The target is a thioredoxin-like fold domain-containing protein from Bacillota.

Target sequence: MSEFASAFNLISAVAAEEAINTQEKVILFVGRPTCPYCQRFEPKLTTVVKANNLTVDYLHSEDFSQFENIQAFRDKYGIKTVPGLLVAENGQVRVVCDSSLSEEEILDFIG

The starting binder has 73 residues: LIIRITINDGGSVVTYEARDKESARALFRVLYRIAEENGRMTARVEEALIILLAFMDNRDQFTEDVEIEVTLP

Co-folded model of the target and the binder:
């Protein structure tokens, strides 16, 4: 429980699936603090979230006890690497796994 | 590339290999189960689990085989 992803709402894979199915828009970050690519991506996402007063959920991929649920979720939505950014909106889900995105590109992806 | 983990659980010493995402996932299950069932989730076990996650997530950051030895108390 570090400062990593502290601006986001920690969520389980089960709760994330429910949110995707029930909410009009879901923005989900999938990552772990032990990943250098996530360490580069997270601050950029945090800046975008704060500047635009967004709500973003965080699926902590290093939660060992939830490994199977997290892997099943990632398999379902095609989240092959971390960091992953998923946006679910209007019955559509889009995912990007690219730590090199700029803040502008992240905001554009969120829509 | 291979992740090779040798697990000494006090009764046996077994070496497992992970060569791809699927085998890394299977090895993760085995190690987690052995350690969790016996209350032996040590820092060394956690380190091994993190390496397997990194292999599954970002395999291209691995350029050499990895050898890990885990002794369960």
């Amino acid at each position: 429980m570090s400062e990593f992803a502290s601006a986001f709402n920690l969520i389980s894979a089960v709760a994330a699936e429910e949110a995707i199915n029930t909410q009009e828009k879901v923005i989900l970050f999938v990552g772990r603090p032990t990943c250098p690519y996530c360490q580069r991506f997270e601050p950029k996402l945090t800046t975008v979230v704060k500047a635009n007063n967004l709500t973003v959920d965080y699926l902590h991929s290093e939660d060992f006890s939830q490994f199977e649920n997290i892997q099943a979720f990632r398999d379902k939505y095609g989240i092959k690497t971390v960091p992953g950014l998923l946006v679910a909106e209007n019955g559509q889900v889009r995912v990007v796994c690219d730590s090199s995105l700029s803040e502008e590109e992240i905001l554009d992806f969120i829509g | 590339l291979i992740i090779r983990i040798t697990i000494n659980d006090g009764g046996s010493v077994v070496t497992y290999e992970a060569r791809d995402k699927e085998s890394a996932r299977a090895l993760f299950r085995v190690l987690y189960r052995i350690a969790e069932e016996n209350g032996r989730m040590t820092a060394r076990v956690e380190e091994a689990l993190i390496i397997l996650l990194a292999f599954m997530d970002n395999r291209d950051q691995f350029t050499e085989d990895v050898e890990i030895e885990v002794t369960l108390p």

The target's site combines exposed aromatics (Y37, F64, F67) with acidic (E62, E68, D75) and basic residues (R32, R74, K80). The binder faces it with two helices and a loop. All structures and binding changes here are computational predictions, not measurements. Each step mutates the best binder so far, called the reference.

Problem: V45->A + M56->I alters helix 2, where V45 has no steady contact and M56 rests on target F67. What happens?

Solution: The variant is predicted to bind more tightly and becomes the reference. I56 keeps the F67 contact, and binder R25 gains a hydrogen bond to target Q71. The stiffer isoleucine may help, though neither mutation is tested alone.

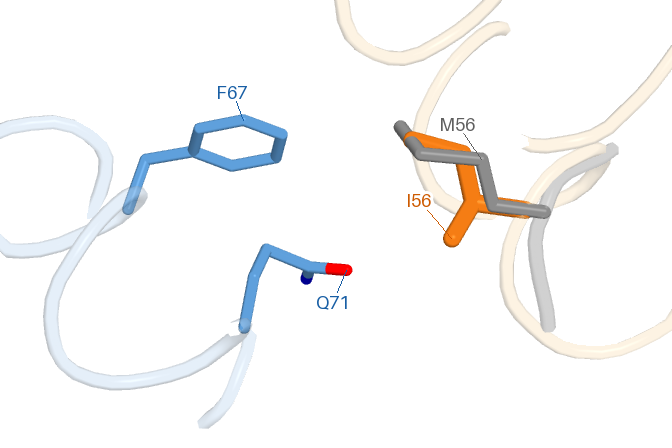
M56->I near target F67 and Q71, with the old side chain gray, the new orange and target residues blue. These views use one predicted model apiece and draw its polar contacts as dashes; some don't hold up in repeat predictions, and the text doesn't count them.

Problem: Consider L49->D + D57->S + N58->E. L49 touches target F64, D57 pairs with target R32 and R74, and N58 meets target Y37. How does it fare?

Solution: It ranks far lower, with no reliable docking arrangement. Putting charge against an aromatic ring and removing two salt bridges are both plausible causes.

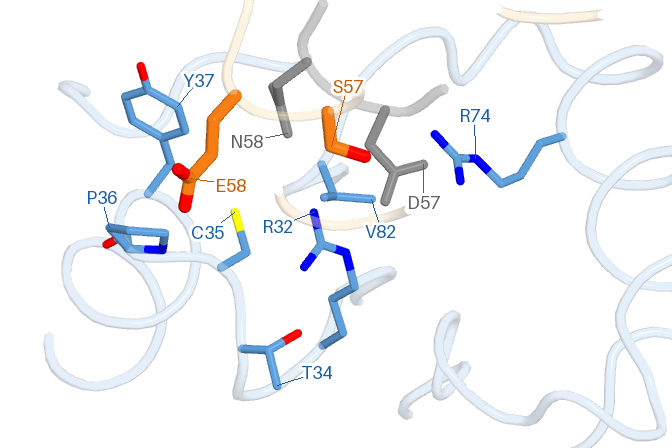
D57->S + N58->E, overlaid on the reference pose near target R32, Y37 and R74.

Problem: L53 spans target E62, F64 and F67, while binder loop residue F62 has no steady contact. What does L53->I + F62->L do?

Solution: It is inferior by the score. I53 misses F67, and binder I50 loses target T34. Branching nearer the backbone probably shortens the side chain's reach.

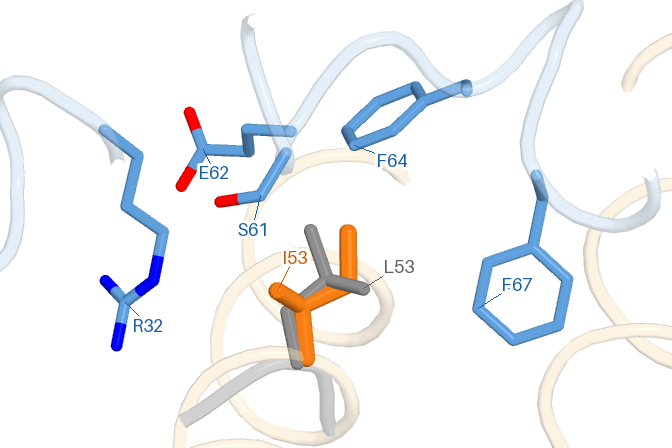
L53->I beside target E62, F64 and F67.

Problem: Y32->F + I56->V + D57->S changes residues touching target F64, F67 and the R32/R74 pair, respectively. What follows?

Solution: The variant comes out far behind in the prediction, its placement uncertain. Serine again cannot balance the arginines, and valine may cover F67 less well.

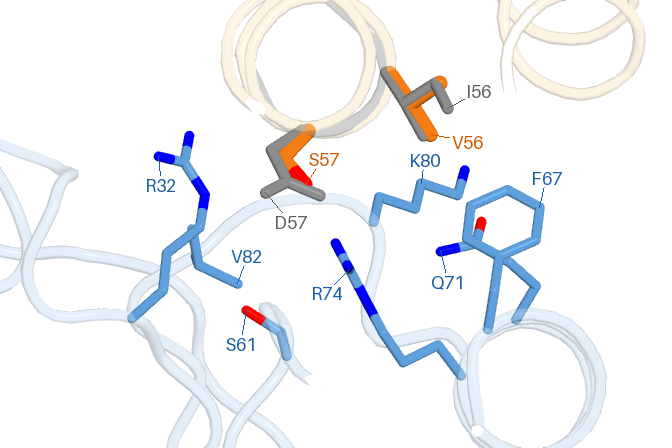
I56->V + D57->S, overlaid on the reference pose near target R32, F67 and R74.

Problem: In helix 1, R25 and R29 form salt bridges with target D75 and E68; on helix 2, L53 touches target F64 and F67. What about R25->V + R29->N + L53->R?

Solution: Predicted binding is much weaker, and no convincing complex emerges. Both bridges become impossible, and a charge probably suits the aromatic patch poorly.

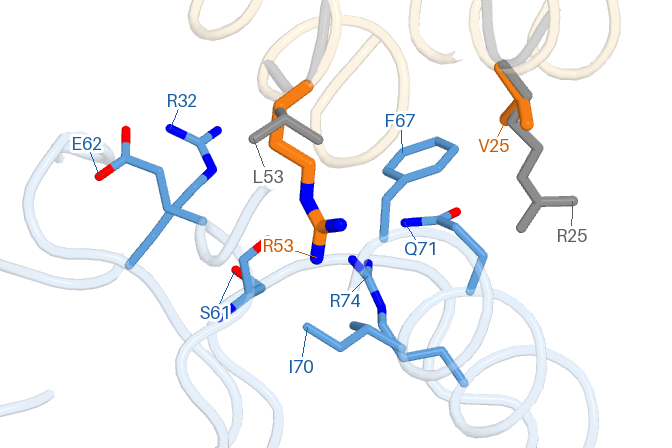
R25->V + L53->R, overlaid on the reference pose near target E62, F67 and Q71.

Problem: R25 contacts target F67, Q71 and D75, and L49 lies against target F64. Where does R25->E + L49->F rank?

Solution: Far lower. E25 keeps F67 and Q71 but loses the D75 bridge, which binder K21 takes up. F49 still touches F64, yet binder I50 loses target E62 and F64, suggesting that the ring crowds its neighbor.

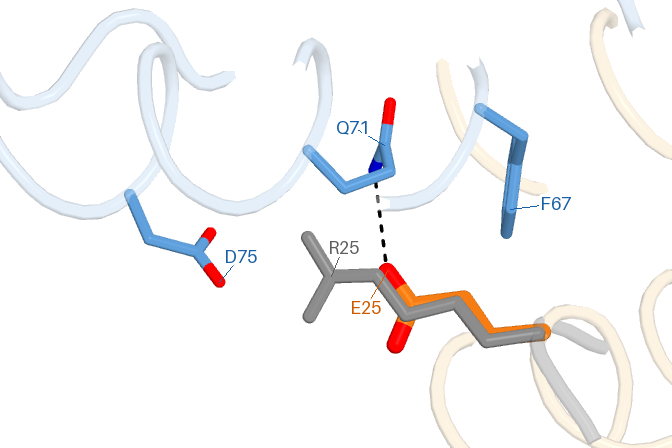
R25->E with target F67, Q71 and D75.

Problem: E46 and L49 both touch target F64, and A54 grazes target R32. What comes of E46->K + L49->F + A54->L?

Solution: The result is greatly inferior by the score, without a dependable pose. Added bulk at 49 and 54 may keep helix 2 from seating.

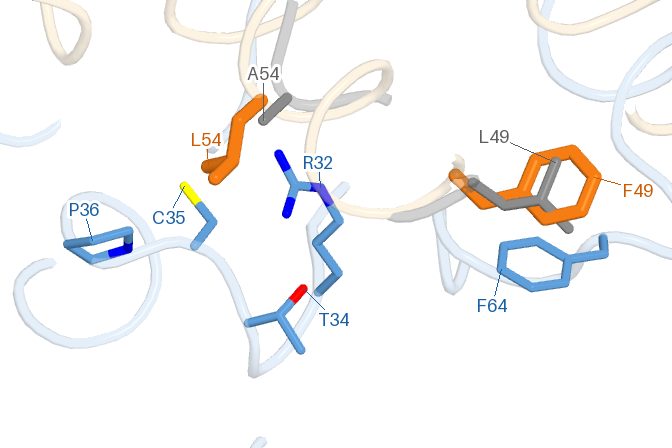
L49->F + A54->L near target R32 and F64.

Problem: Take R29->H + A54->G + N58->D. R29 pairs with target E68, A54 brushes target R32, and N58 touches target Y37. What changes?

Solution: It is predicted to bind much more weakly. H29 offers E68 only a hydrogen bond, and D58 loses Y37, though binder L53 gains target R32. Glycine may also loosen the helix.

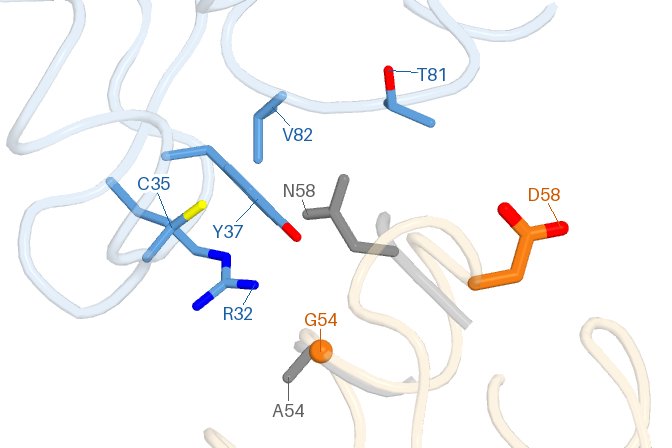
A54->G + N58->D near target R32 and Y37.

Problem: F28 lies on target F64 and F67, E46 on F64, and N58 on target Y37. How does F28->Y + E46->K + N58->Y compare?

Solution: It comes out behind in the prediction. Y28 and Y58 add hydrogen bonds to the target backbone, and Y58 also reaches target C35 and T81. However, binder L53 loses F64 and D57 loses target V82, so the additions may disturb existing packing.

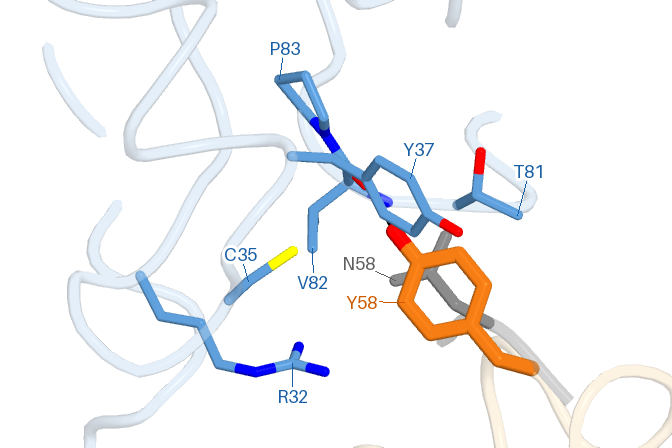
N58->Y among target C35, Y37, T81 and V82.

Problem: R25->Q + L49->D + I56->V replaces partners of target D75, F64 and F67, respectively. What is the effect?

Solution: The design ranks far lower and cannot be placed confidently. Glutamine lacks the charge for D75, and aspartate is again a likely mismatch for F64.

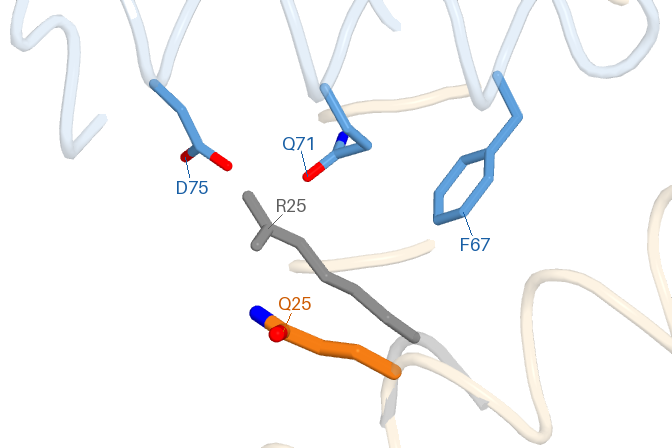
R25->Q, overlaid on the reference pose near target F67, Q71 and D75.

Problem: R25 bridges to target D75, and L53 reaches target F67. What does R25->E + L53->I give?

Solution: Weaker predicted binding. E25 sits near the like-charged D75, and I53 again misses F67. Binder K21 pairs with D75, apparently without compensating fully.

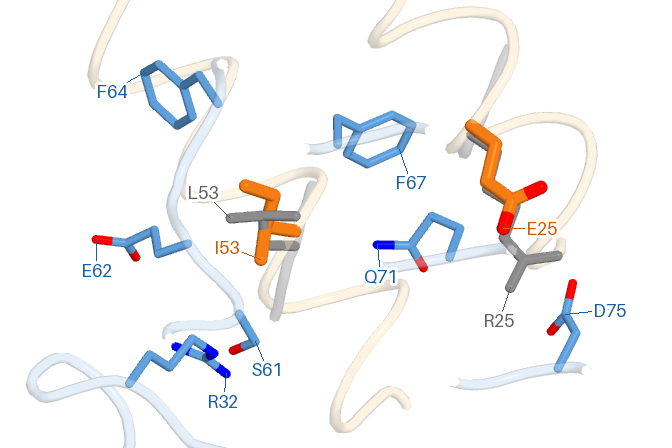
R25->E + L53->I near target F64, F67 and D75.

Problem: In the binder's loop, R59 has no steady contact and Q61 touches target Y37. How does R59->P + Q61->E fare?

Solution: It is inferior by the score, although E61 keeps Y37 and adds a hydrogen bond to it. The contacts do not explain this; proline may constrain the loop.

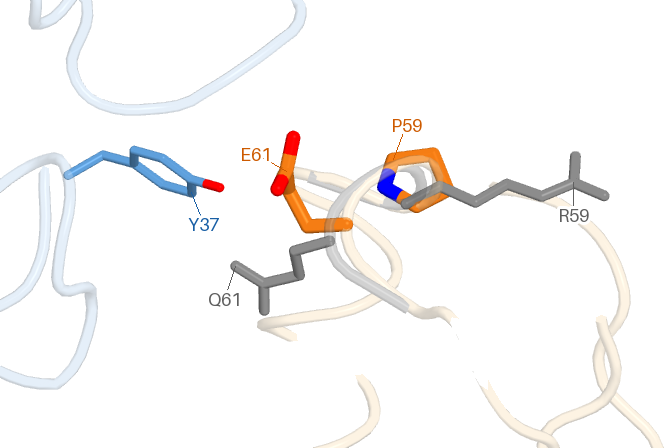
R59->P + Q61->E near target Y37.

Problem: L49 touches target F64, and I50 touches target T34, E62 and F64. What about L49->V + I50->M?

Solution: It falls far behind in the prediction, with no trustworthy pose. Both remain hydrophobic, so shape probably matters around F64.

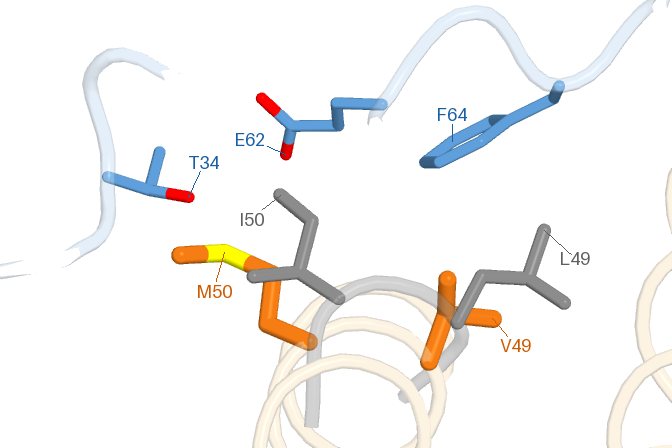
L49->V + I50->M beside target T34, E62 and F64.

Problem: R25->Q + F28->N + R29->M changes helix 1 residues facing target D75, the F64/F67 pair and E68, respectively. What results?

Solution: The variant is predicted to bind far more weakly, and its docking is unresolved. Losing an aromatic ring and two positive charges likely leaves this helix little grip.

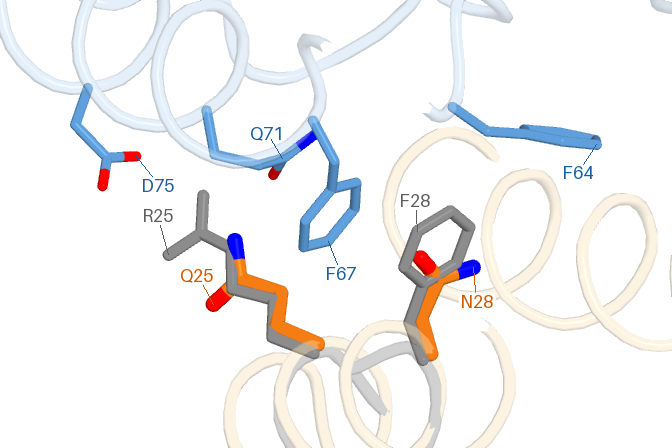
R25->Q + F28->N, overlaid on the reference pose near target F64, F67 and D75.

Problem: R25 pairs with target D75, A54 skims target R32, and D57 bridges target R32 and R74. Where does R25->Q + A54->V + D57->E land?

Solution: It ranks much lower, with no settled pose. Glutamate keeps the charge but may be too long, though the other mutations could be responsible.

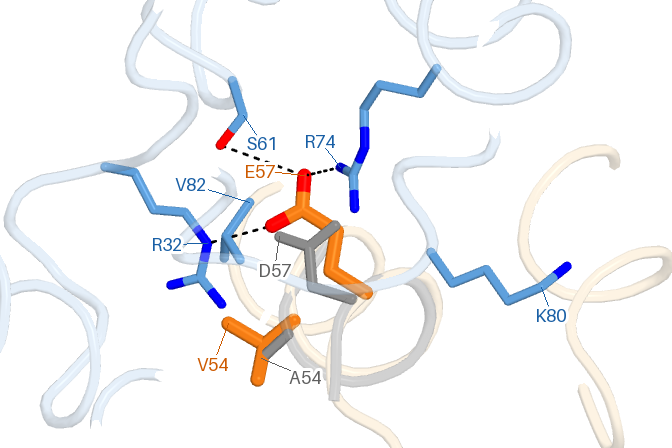
A54->V + D57->E near target R32 and R74.

Problem: Loop residue T42 has no steady contact, while L53 touches target E62, F64 and F67. What does T42->S + L53->V do?

Solution: It comes out behind in the prediction. V53 misses F67, binder E46 loses F64, and I50 loses target T34. A new hydrogen bond from D57 to target S61 seems not to offset the thinner packing.

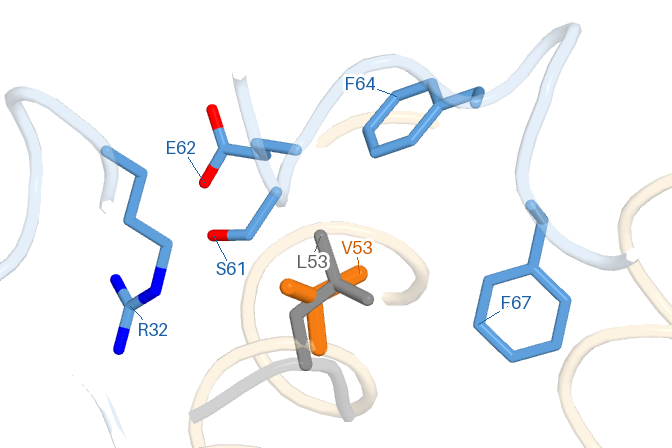
L53->V beside target E62, F64 and F67.

Problem: I50 contacts target T34, E62 and F64; L53 contacts E62, F64 and F67; Q61 contacts target Y37. How does I50->R + L53->V + Q61->E compare?

Solution: It is superior by the score and becomes the reference. R50 forms a salt bridge with E62 while still touching F64, and binder E61 pairs with target R32 and touches P36 and Y37. The new charge pairs may outweigh V53's lost F67 contact. V53 and E61 each appeared in lower-ranked variants, so R50 or the combination may be what matters.

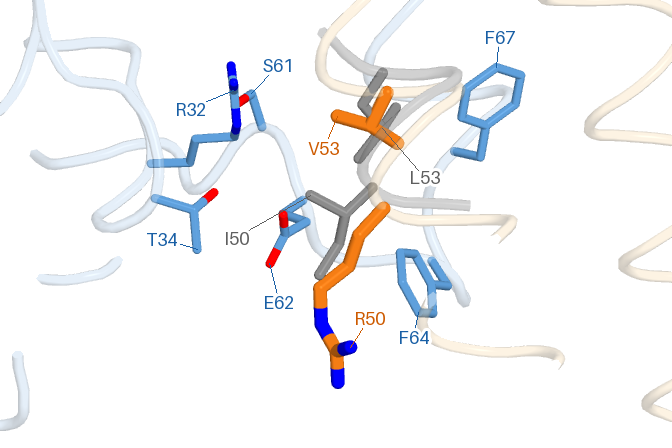
I50->R + L53->V near target R32, E62 and F64.

Problem: Neither loop residue S12 nor L27 in helix 1 steadily contacts the target. What does S12->D + L27->V change?

Solution: Predicted binding is about the same, and the reference stays. Both positions remain off the interface, and binder E22 nears the like-charged target D75 at no evident cost.

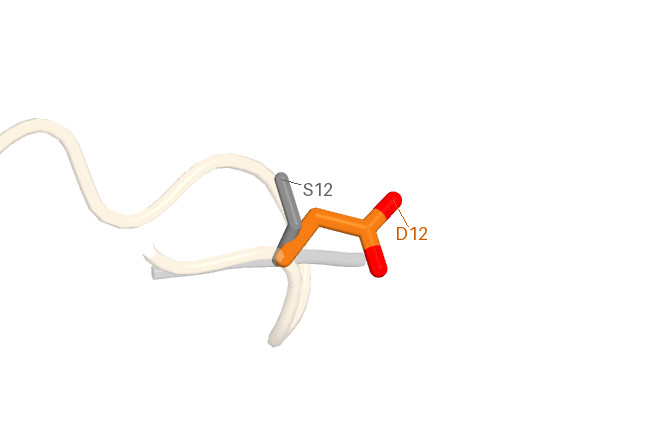
S12->D, with no target residue close enough to draw.

Problem: R50 pairs with target E62, D57 with target R32 and R74, and D60 grazes target Y37. What follows from R50->Y + D57->I + D60->A?

Solution: The design ranks far lower and lacks a credible pose, probably because three salt bridges become impossible.

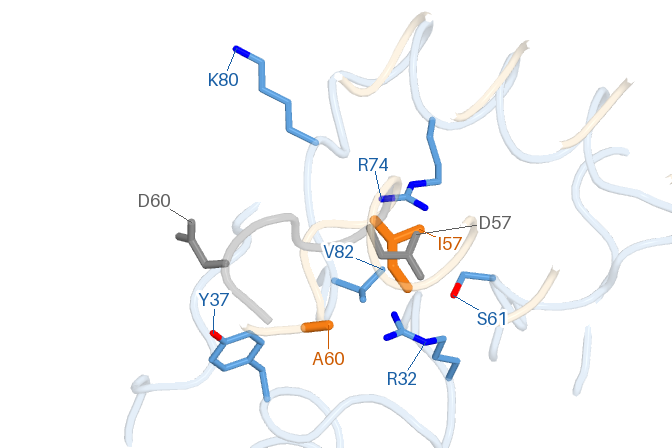
D57->I + D60->A, overlaid on the reference pose near target R32, Y37 and R74.

The best design carries V45->A + I50->R + L53->V + M56->I + Q61->E. It ranks far above the start, with a confidently predicted interface.

Final sequence: LIIRITINDGGSVVTYEARDKESARALFRVLYRIAEENGRMTARAEEALRILVAFIDNRDEFTEDVEIEVTLP

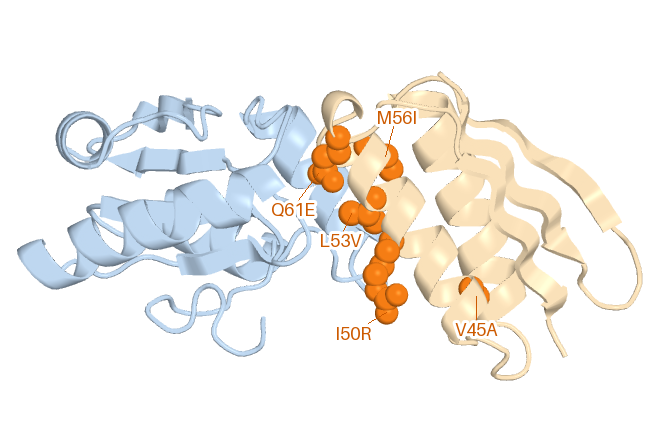
The final complex, with the target pale blue, the binder pale orange and mutated side chains as orange spheres.

The predictions favor a close-fitting hydrophobic center ringed by complementary charges. Target F64 and F67 are covered by binder F28, Y32, L49, V53 and I56. Arginines at binder positions 25, 29 and 50 meet target D75, E68 and E62. Binder D57 pairs with target R32 and R74, while E61 also engages R32 and joins N58 against target Y37.

Because mutations came in groups, individual preferences remain inferences. The predictions argue against removing the arginines at 25 and 29, replacing D57, changing leucine at 49 or adding bulk at 54. A branch near the backbone at 53 costs the F67 contact and ranks higher only alongside R50 and E61.